# Nanobody mutations against the glutathione-dependent formaldehyde-activating enzyme of Vibrio ruber

Target sequence: MSHFQGSCLCHSVRYELVGELQKFFLCHCQRCRKETGSAHAANLFIKPTTFDWRSGADLVKTYHHPDSRYVKSFCQNCGSAVPSVIDHTMIVLPAGSLDSDLPLTPDANIFTDSQANWSKHSGSLPSFAQLPE

Starting nanobody, numbered sequentially along the chain: QVKLEESGGGLVQAGGSLRLSCAASGSTLFIFTMGWFRQAPGKEREFVADIYWKDGSTYYADSVKGRFTIYRDNYKNTVYLQMNSLKPEDTAVYYCNAEPFADYEYYWGQGTQVTVSS

Predicted complex (target, then binder):
Amino acid sequence: MSHFQGSCLCHSVRYELVGELQKFFLCHCQRCRKETGSAHAANLFIKPTTFDWRSGADLVKTYHHPDSRYVKSFCQNCGSAVPSVIDHTMIVLPAGSLDSDLPLTPDANIFTDSQANWSKHSGSLPSFAQLPE
Amino acid sequence: QVKLEESGGGLVQAGGSLRLSCAASGSTLFIFTMGWFRQAPGKEREFVADIYWKDGSTYYADSVKGRFTIYRDNYKNTVYLQMNSLKPEDTAVYYCNAEPFADYEYYWGQGTQVTVSS
Repeated sequence: MSHFQGSCLCHSVRYELVGELQKFFLCHCQRCRKETGSAHAANLFIKPTTFDWRSGADLVKTYHHPDSRYVKSFCQNCGSAVPSVIDHTMIVLPAGSLDSDLPLTPDANIFTDSQANWSKHSGSLPSFAQLPE
Repeated sequence: QVKLEESGGGLVQAGGSLRLSCAASGSTLFIFTMGWFRQAPGKEREFVADIYWKDGSTYYADSVKGRFTIYRDNYKNTVYLQMNSLKPEDTAVYYCNAEPFADYEYYWGQGTQVTVSS
């Protein structure tokens, strides 16, 4: 059983989740790439015990993608992703919304057959602690 | 992908019992839940029951609580729905469903007819 706390970018939406982490996936499917505007989504799949919007519940909007079980919840003020309910028993938590430093390691990259060509070699790129000099 | 195969439907009198089964094949290692939905003529598909694959926790629609029991075979990728005290309003096509982690496609069986006569 783990405690998860997080917020949207503007801090108007805050949440607390107690539950059991089932999987942590980096998903490269086209849907996740479009939803994030990035190479992949980083999602925690959690069986919840309790979930509370600590603030800003009225700012949370949910998009239901047609012909799928895919949903995205986000703060309507700043657009950033917050946890969403896939069904009555599972919460999908965007890892980037976490405010606590949890010792989490992704379980896998998934759907890499759909990954963007521009992201295939990111591990070999130069690294800078701040902007490149 | 996940392939689902249902069986066990049929005609039964009110107060009777049926057991449905659903076998999953294909990419079954990442199944999060398996369960059952039903659709009566002219109505939308509605949730009946599901079971968490890892720990066996179950959830039921209020309309079937106490009458229906969902369970799984620990040695197979098979889920069962025991339906007791059947009522005419339980008449529907029953669909098996599987929900894998992070695969947001719908996975349905072909459906099996359950008809409860008064």

All structures and binding outcomes described here are computational predictions, not measurements.

## Trial 1: Y52K, Y59H and F101D

Y52K, Y59H and F101D together bring a large predicted loss in complex formation. In the starting design, the first incumbent, Y52 in CDR2 rests against target K47 and hydrogen-bonds to T89, while Y59 lies against target H88. F101 in CDR3 touches target Q22, K23, F25 and F45. The variant cannot be placed reliably. A lysine beside a lysine and a carboxylate against aromatic rings are both plausible liabilities, but the trial does not separate them.

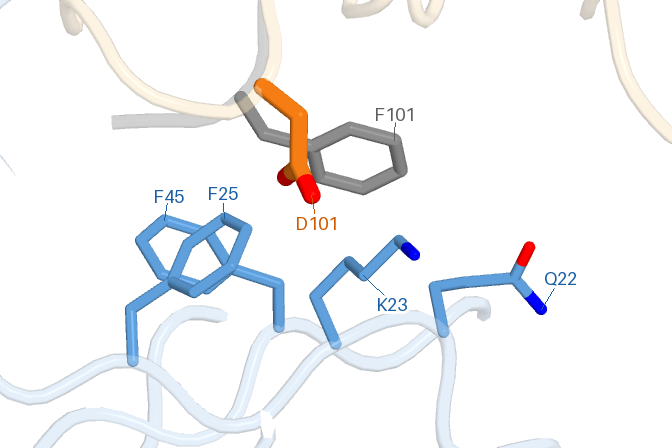
F101D overlaid on the incumbent's pose near target Q22, K23, F25 and F45, with the old side chain gray, the new one orange and target residues blue. In every panel, a dashed line is a polar contact in that particular model; some don't hold up in repeat predictions, and the text doesn't count them.

## Trial 2: Y104L

The Y104L mutation sharply weakens predicted binding. Y104, in CDR3, shares a main-chain hydrogen bond with target R69 and lays its side chain against R69, Y70 and I86. With leucine, no dependable pose emerges. Leucine has the same backbone groups, so the loss probably reflects the missing tyrosine side chain, whose flat ring suits arginine and aromatic neighbors.

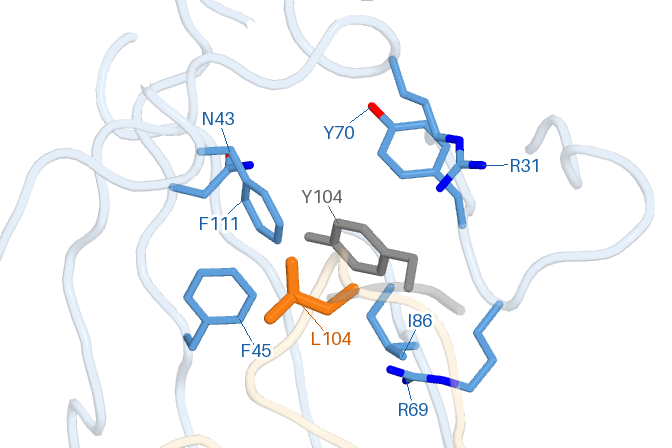
Y104L overlaid on the incumbent's pose near target R69, Y70 and I86.

## Trial 3: Y104V

Consider Y104V, which is also predicted to bind far worse than the incumbent. Valine is shorter than leucine and branches next to the backbone, and the model again finds no convincing complex. Hydrophobicity alone seems insufficient beside target R69 and Y70, so the tyrosine stays.

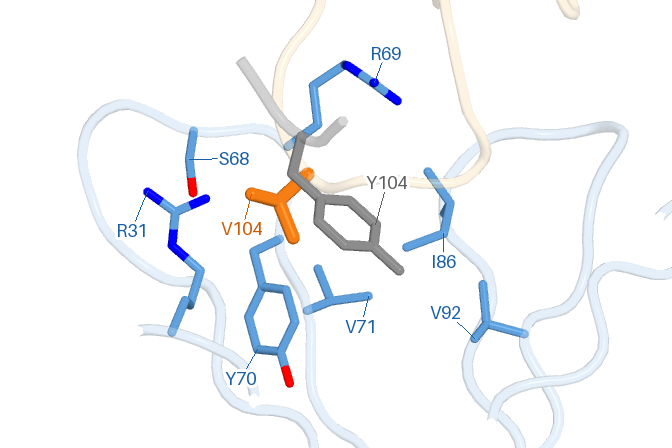
Y104V overlaid on the incumbent's pose near target R69, Y70 and I86.

## Trial 4: D50G, Y52H and Y106T

For D50G, Y52H and Y106T, the computed consequence is a large loss. In the incumbent, D50 in CDR2 hydrogen-bonds to target H88, and Y52 engages K47 and T89. Y106 in CDR3 covers target D67, S68 and R69 and bonds to the S68 backbone. Glycine removes a hydrogen-bonding side chain and threonine removes a broad ring, but the variant's pose is uncertain and no single mutation can be blamed.

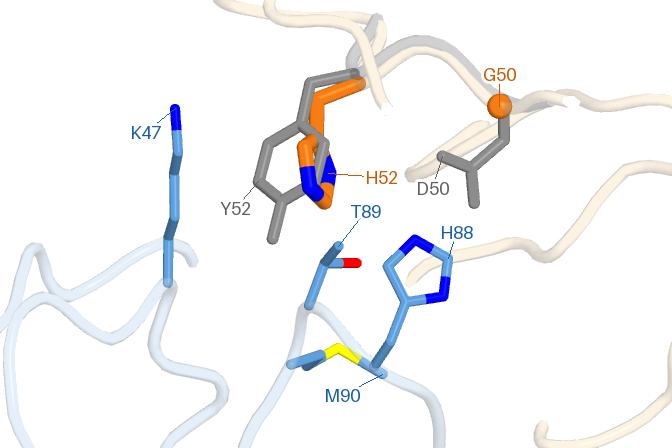
Y52H and D50G overlaid on the incumbent's pose near target K47, H88 and T89.

## Trial 5: F32I

The F32I mutation hurts predicted binding, though less severely. F32, in CDR1, leans on target M90, and the isoleucine variant has no well-defined pose. Isoleucine is ordinarily a reasonable partner for methionine, so its branched shape may be the difficulty. The contacts do not settle the matter.

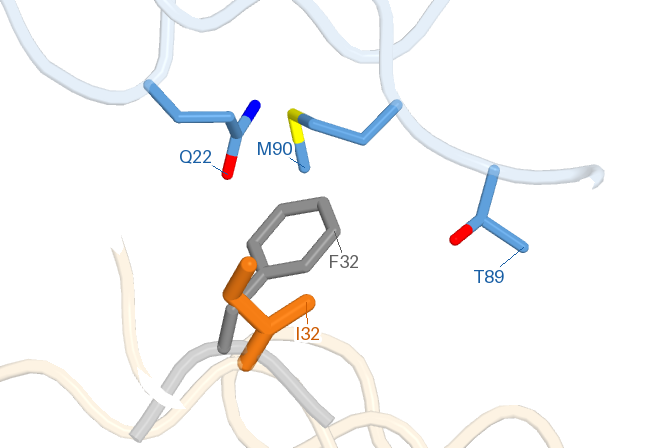
F32I beside target Q22, T89 and M90.

## Trial 6: Y59S, P100D and D103E

Take Y59S, P100D and D103E, which together lower predicted affinity. The incumbent's Y59 covers target H88. In CDR3, the backbones of P100 and D103 hydrogen-bond to target R69, and D103 also touches F111. The variant's placement is unresolved. Serine offers H88 less surface and losing proline may loosen the loop, either of which could outweigh an added negative charge near R69.

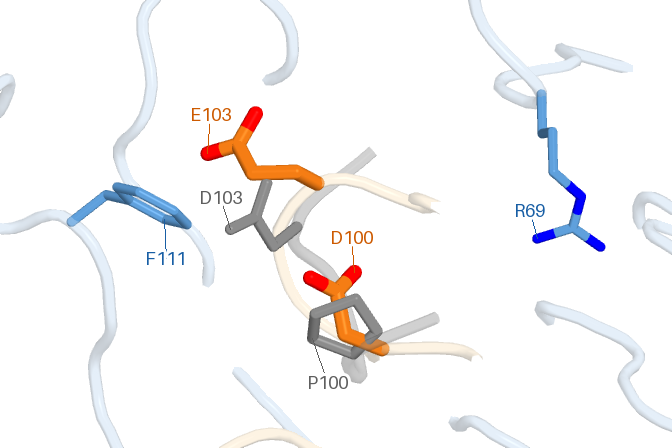
D103E and P100D beside target R69 and F111.

## Trial 7: F101I

F101I brings a predicted gain in complex formation. Isoleucine keeps the contacts with target K23, F25 and F45 and gives up Q22. Elsewhere, binder F30 now reaches target K23, and binder A102 reaches F25. A smaller nonpolar side chain may let the neighboring residues settle closer to this aromatic patch. The variant becomes the incumbent.

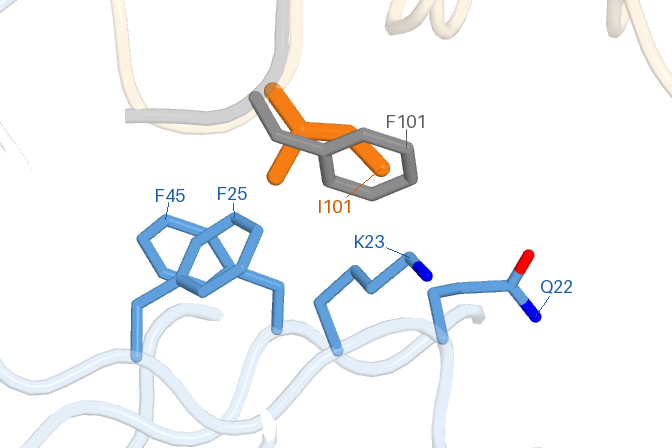
F101I among target Q22, K23, F25 and F45.

## Trial 8: F30L, F32N and Y52H

The combination of F30L, F32N and Y52H improves predicted binding. In CDR1, F30 touches only target K23 in the incumbent, whereas L30 touches both K23 and F25. N32 gives up the phenylalanine's contact with target Q22, stays against M90, and replaces packing on T89 with a hydrogen bond. H52 remains against target K47 and trades the tyrosine's T89 contacts for a hydrogen bond to Q22. Framework residue F47 of the binder loses touch with target H88.

Smaller side chains with suitable polar groups appear to fit this region, although the credit belongs to the set. Y52H also appears in trial 4, which shows how little a combined result says about one member. All three mutations are carried forward.

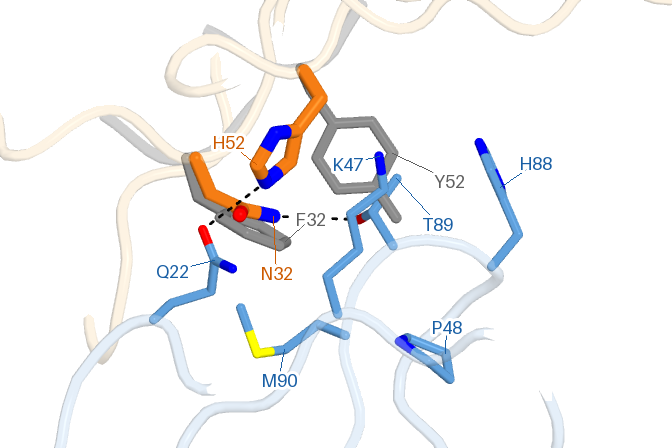
F32N and Y52H beside target Q22, K47, T89 and M90.

## Trial 9: D50G, H52R and I101R

With D50G, H52R and I101R, expected binding falls far below the incumbent's, and no reliable pose remains. Glycine cannot keep the D50 side-chain bond to target H88. The arginines replace H52, next to target K47, and I101, next to target K23 and F45. Each puts positive charge near a lysine, so repulsion is a possible cause.

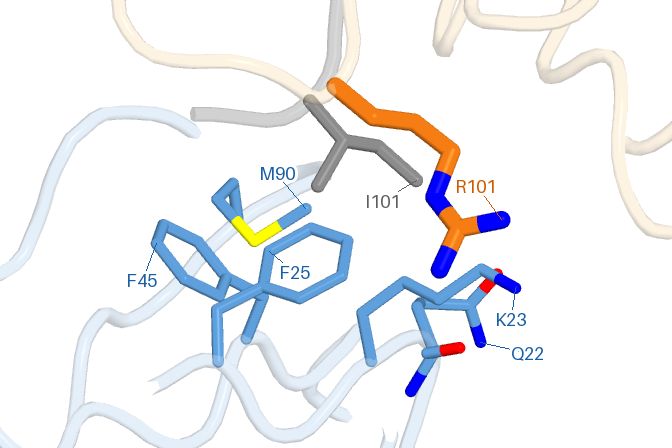
I101R overlaid on the incumbent's pose near target K23, F25 and F45.

## Trial 10: I101R

I101R alone produces a large predicted loss. The compact isoleucine against target K23 and F45 gives way to a long, charged side chain, and the complex is no longer well defined. This mutation could account for trial 9 by itself, leaving the effects of D50G and H52R unknown. The site appears to prefer an uncharged, nonpolar occupant, consistent with the aspartate variant in trial 1.

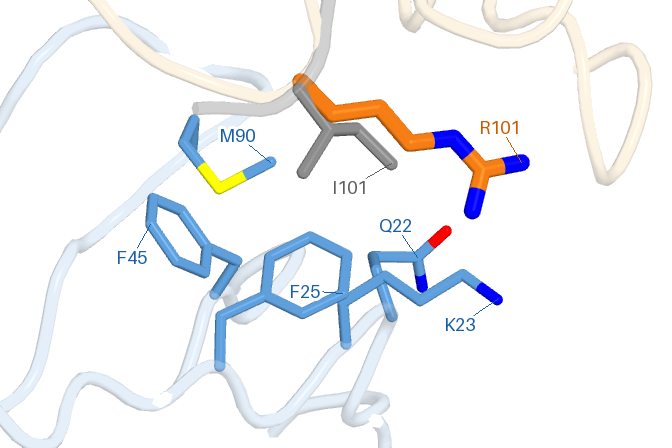
I101R as a single mutation, overlaid on the incumbent's pose near target K23, F25 and F45.

## Trial 11: D50E, Y104W and Y106F

The D50E, Y104W and Y106F mutations greatly reduce predicted binding. The longer E50 loses the hydrogen bond to target H88 and finds no lasting substitute. F106 still covers target D67, S68 and R69, but lacks the hydroxyl to bond with the S68 backbone. W104 keeps the tyrosine's contacts with target R69 and Y70 and adds F45 and V92. The lost hydrogen bonds may outweigh the extra packing, or tryptophan may itself fit poorly.

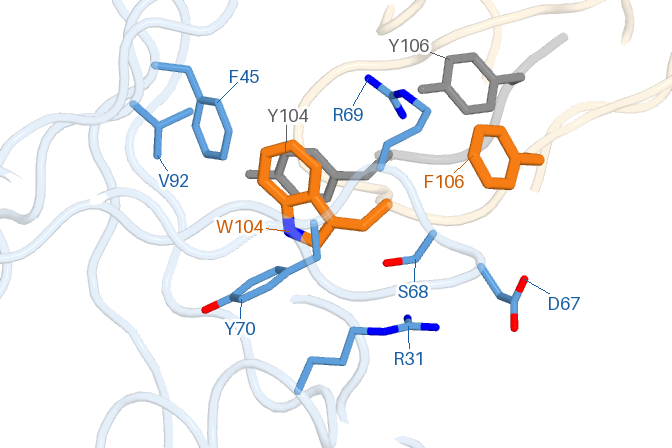
Y104W and Y106F beside target F45, D67, S68, R69, Y70 and V92.

## Trial 12: P100V

Next is P100V, which strengthens predicted binding. The proline's backbone hydrogen bond to target R69 disappears, and valine makes no persistent contact with the target. Neighboring binder residue E99, however, gains a hydrogen bond to target T89. The benefit is probably indirect: releasing the proline ring may let CDR3 adopt a more favorable shape. This variant becomes the incumbent.

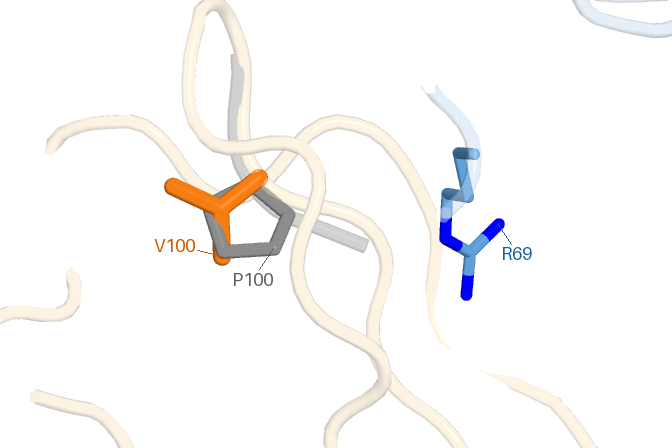
P100V near target R69.

## Trial 13: Y59W, A98P and Y106W

Y59W, A98P and Y106W make little difference to predicted complex formation. W59 lies against target H88 as the tyrosine does. In CDR3, P98 gains a backbone hydrogen bond to target R69, where alanine has no stable contact, and I101 regains target F25. W106 keeps touching target S68 and R69 but loses D67 and the bond to the S68 backbone. Gains and losses may cancel, and the incumbent stays.

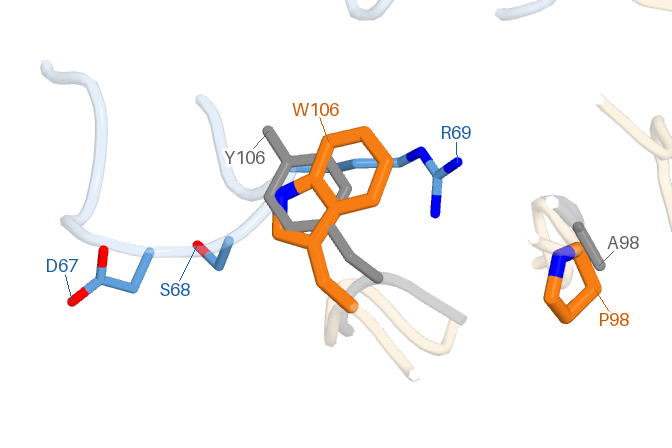
Y106W and A98P beside target D67, S68 and R69.

## Trial 14: A102L

The A102L mutation severely impairs predicted binding. The methyl group of A102, in CDR3, sits against target F25 and F45, and the leucine variant cannot be positioned with confidence. Leucine suits aromatic neighbors chemically, so the likely problem is space: a larger side chain may push the loop off the surface.

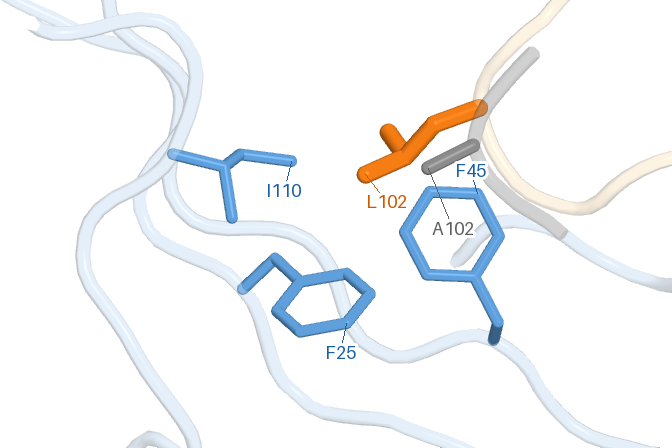
A102L beside target F25, F45 and I110.

## Trial 15: N32T, S57Y and Y106K

Together, N32T, S57Y and Y106K are predicted to bind far worse, with no trustworthy pose. In the incumbent, N32 hydrogen-bonds to target T89 and touches M90, S57 in CDR2 bonds to target K47, and Y106 covers target D67 through R69. Threonine may not reach as asparagine does, tyrosine may crowd K47, and lysine puts positive charge near R69. Their separate effects are unknown.

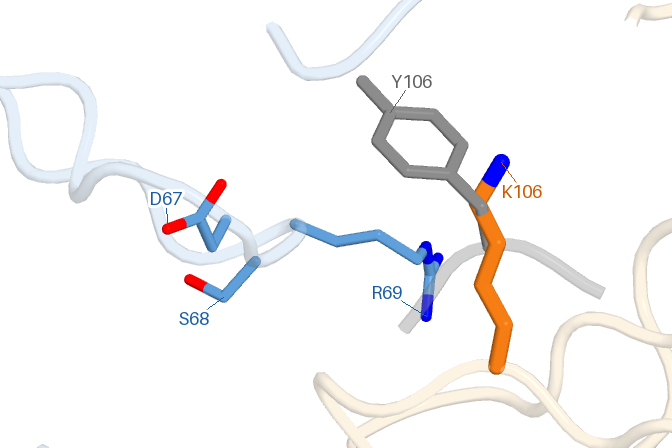
Y106K beside target D67, S68 and R69.

## What the target wants from a binder

The best design is the incumbent from trial 12, which carries F30L, F32N, Y52H, P100V and F101I. It is predicted to bind far better than the starting nanobody, with a confidently modelled interface.

Final sequence: QVKLEESGGGLVQAGGSLRLSCAASGSTLLINTMGWFRQAPGKEREFVADIHWKDGSTYYADSVKGRFTIYRDNYKNTVYLQMNSLKPEDTAVYYCNAEVIADYEYYWGQGTQVTVSS

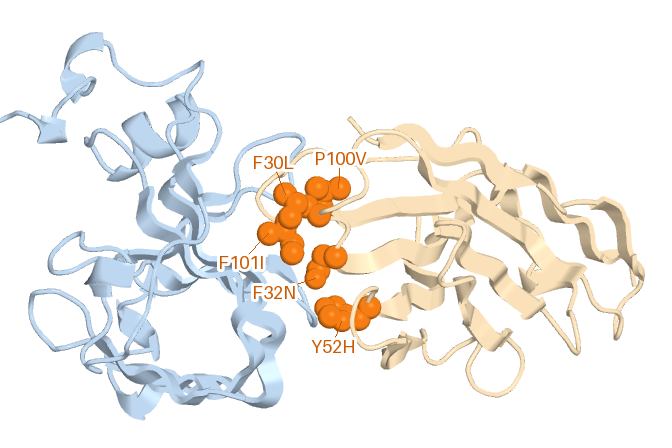
The final complex, with the target pale blue, the binder pale orange and the side chains that differ from the start as orange spheres.

At the patch formed by target K23, F25 and F45, the predictions favor modestly sized nonpolar side chains: binder L30, I101 and the small A102. Around target D67 through Y70, they favor aromatic rings, with tyrosine at binder position 104 and tyrosine, or possibly tryptophan, at 106. Binder E99 and E105 form salt bridges with target R69 and R31, respectively, though neither is varied here. Valine is preferred to proline at binder position 100, apparently for loop shape.

Along target K47 and H88 through M90, the favored design relies largely on short polar side chains. Binder N32 hydrogen-bonds to T89, D50 to H88 and S57 to K47, while D55 pairs with K47. Binder H52 rests against K47, and an aromatic residue at 59 covers H88. The evidence at these positions comes mostly from combined mutations and modelled contacts.

The predictions argue most clearly against arginine at binder position 101, added bulk at 102, aliphatic replacements at 104 and isoleucine at 32. More tentatively, they discourage positive charge beside the target's lysines and arginines, and removing the hydrogen bond from D50 to target H88.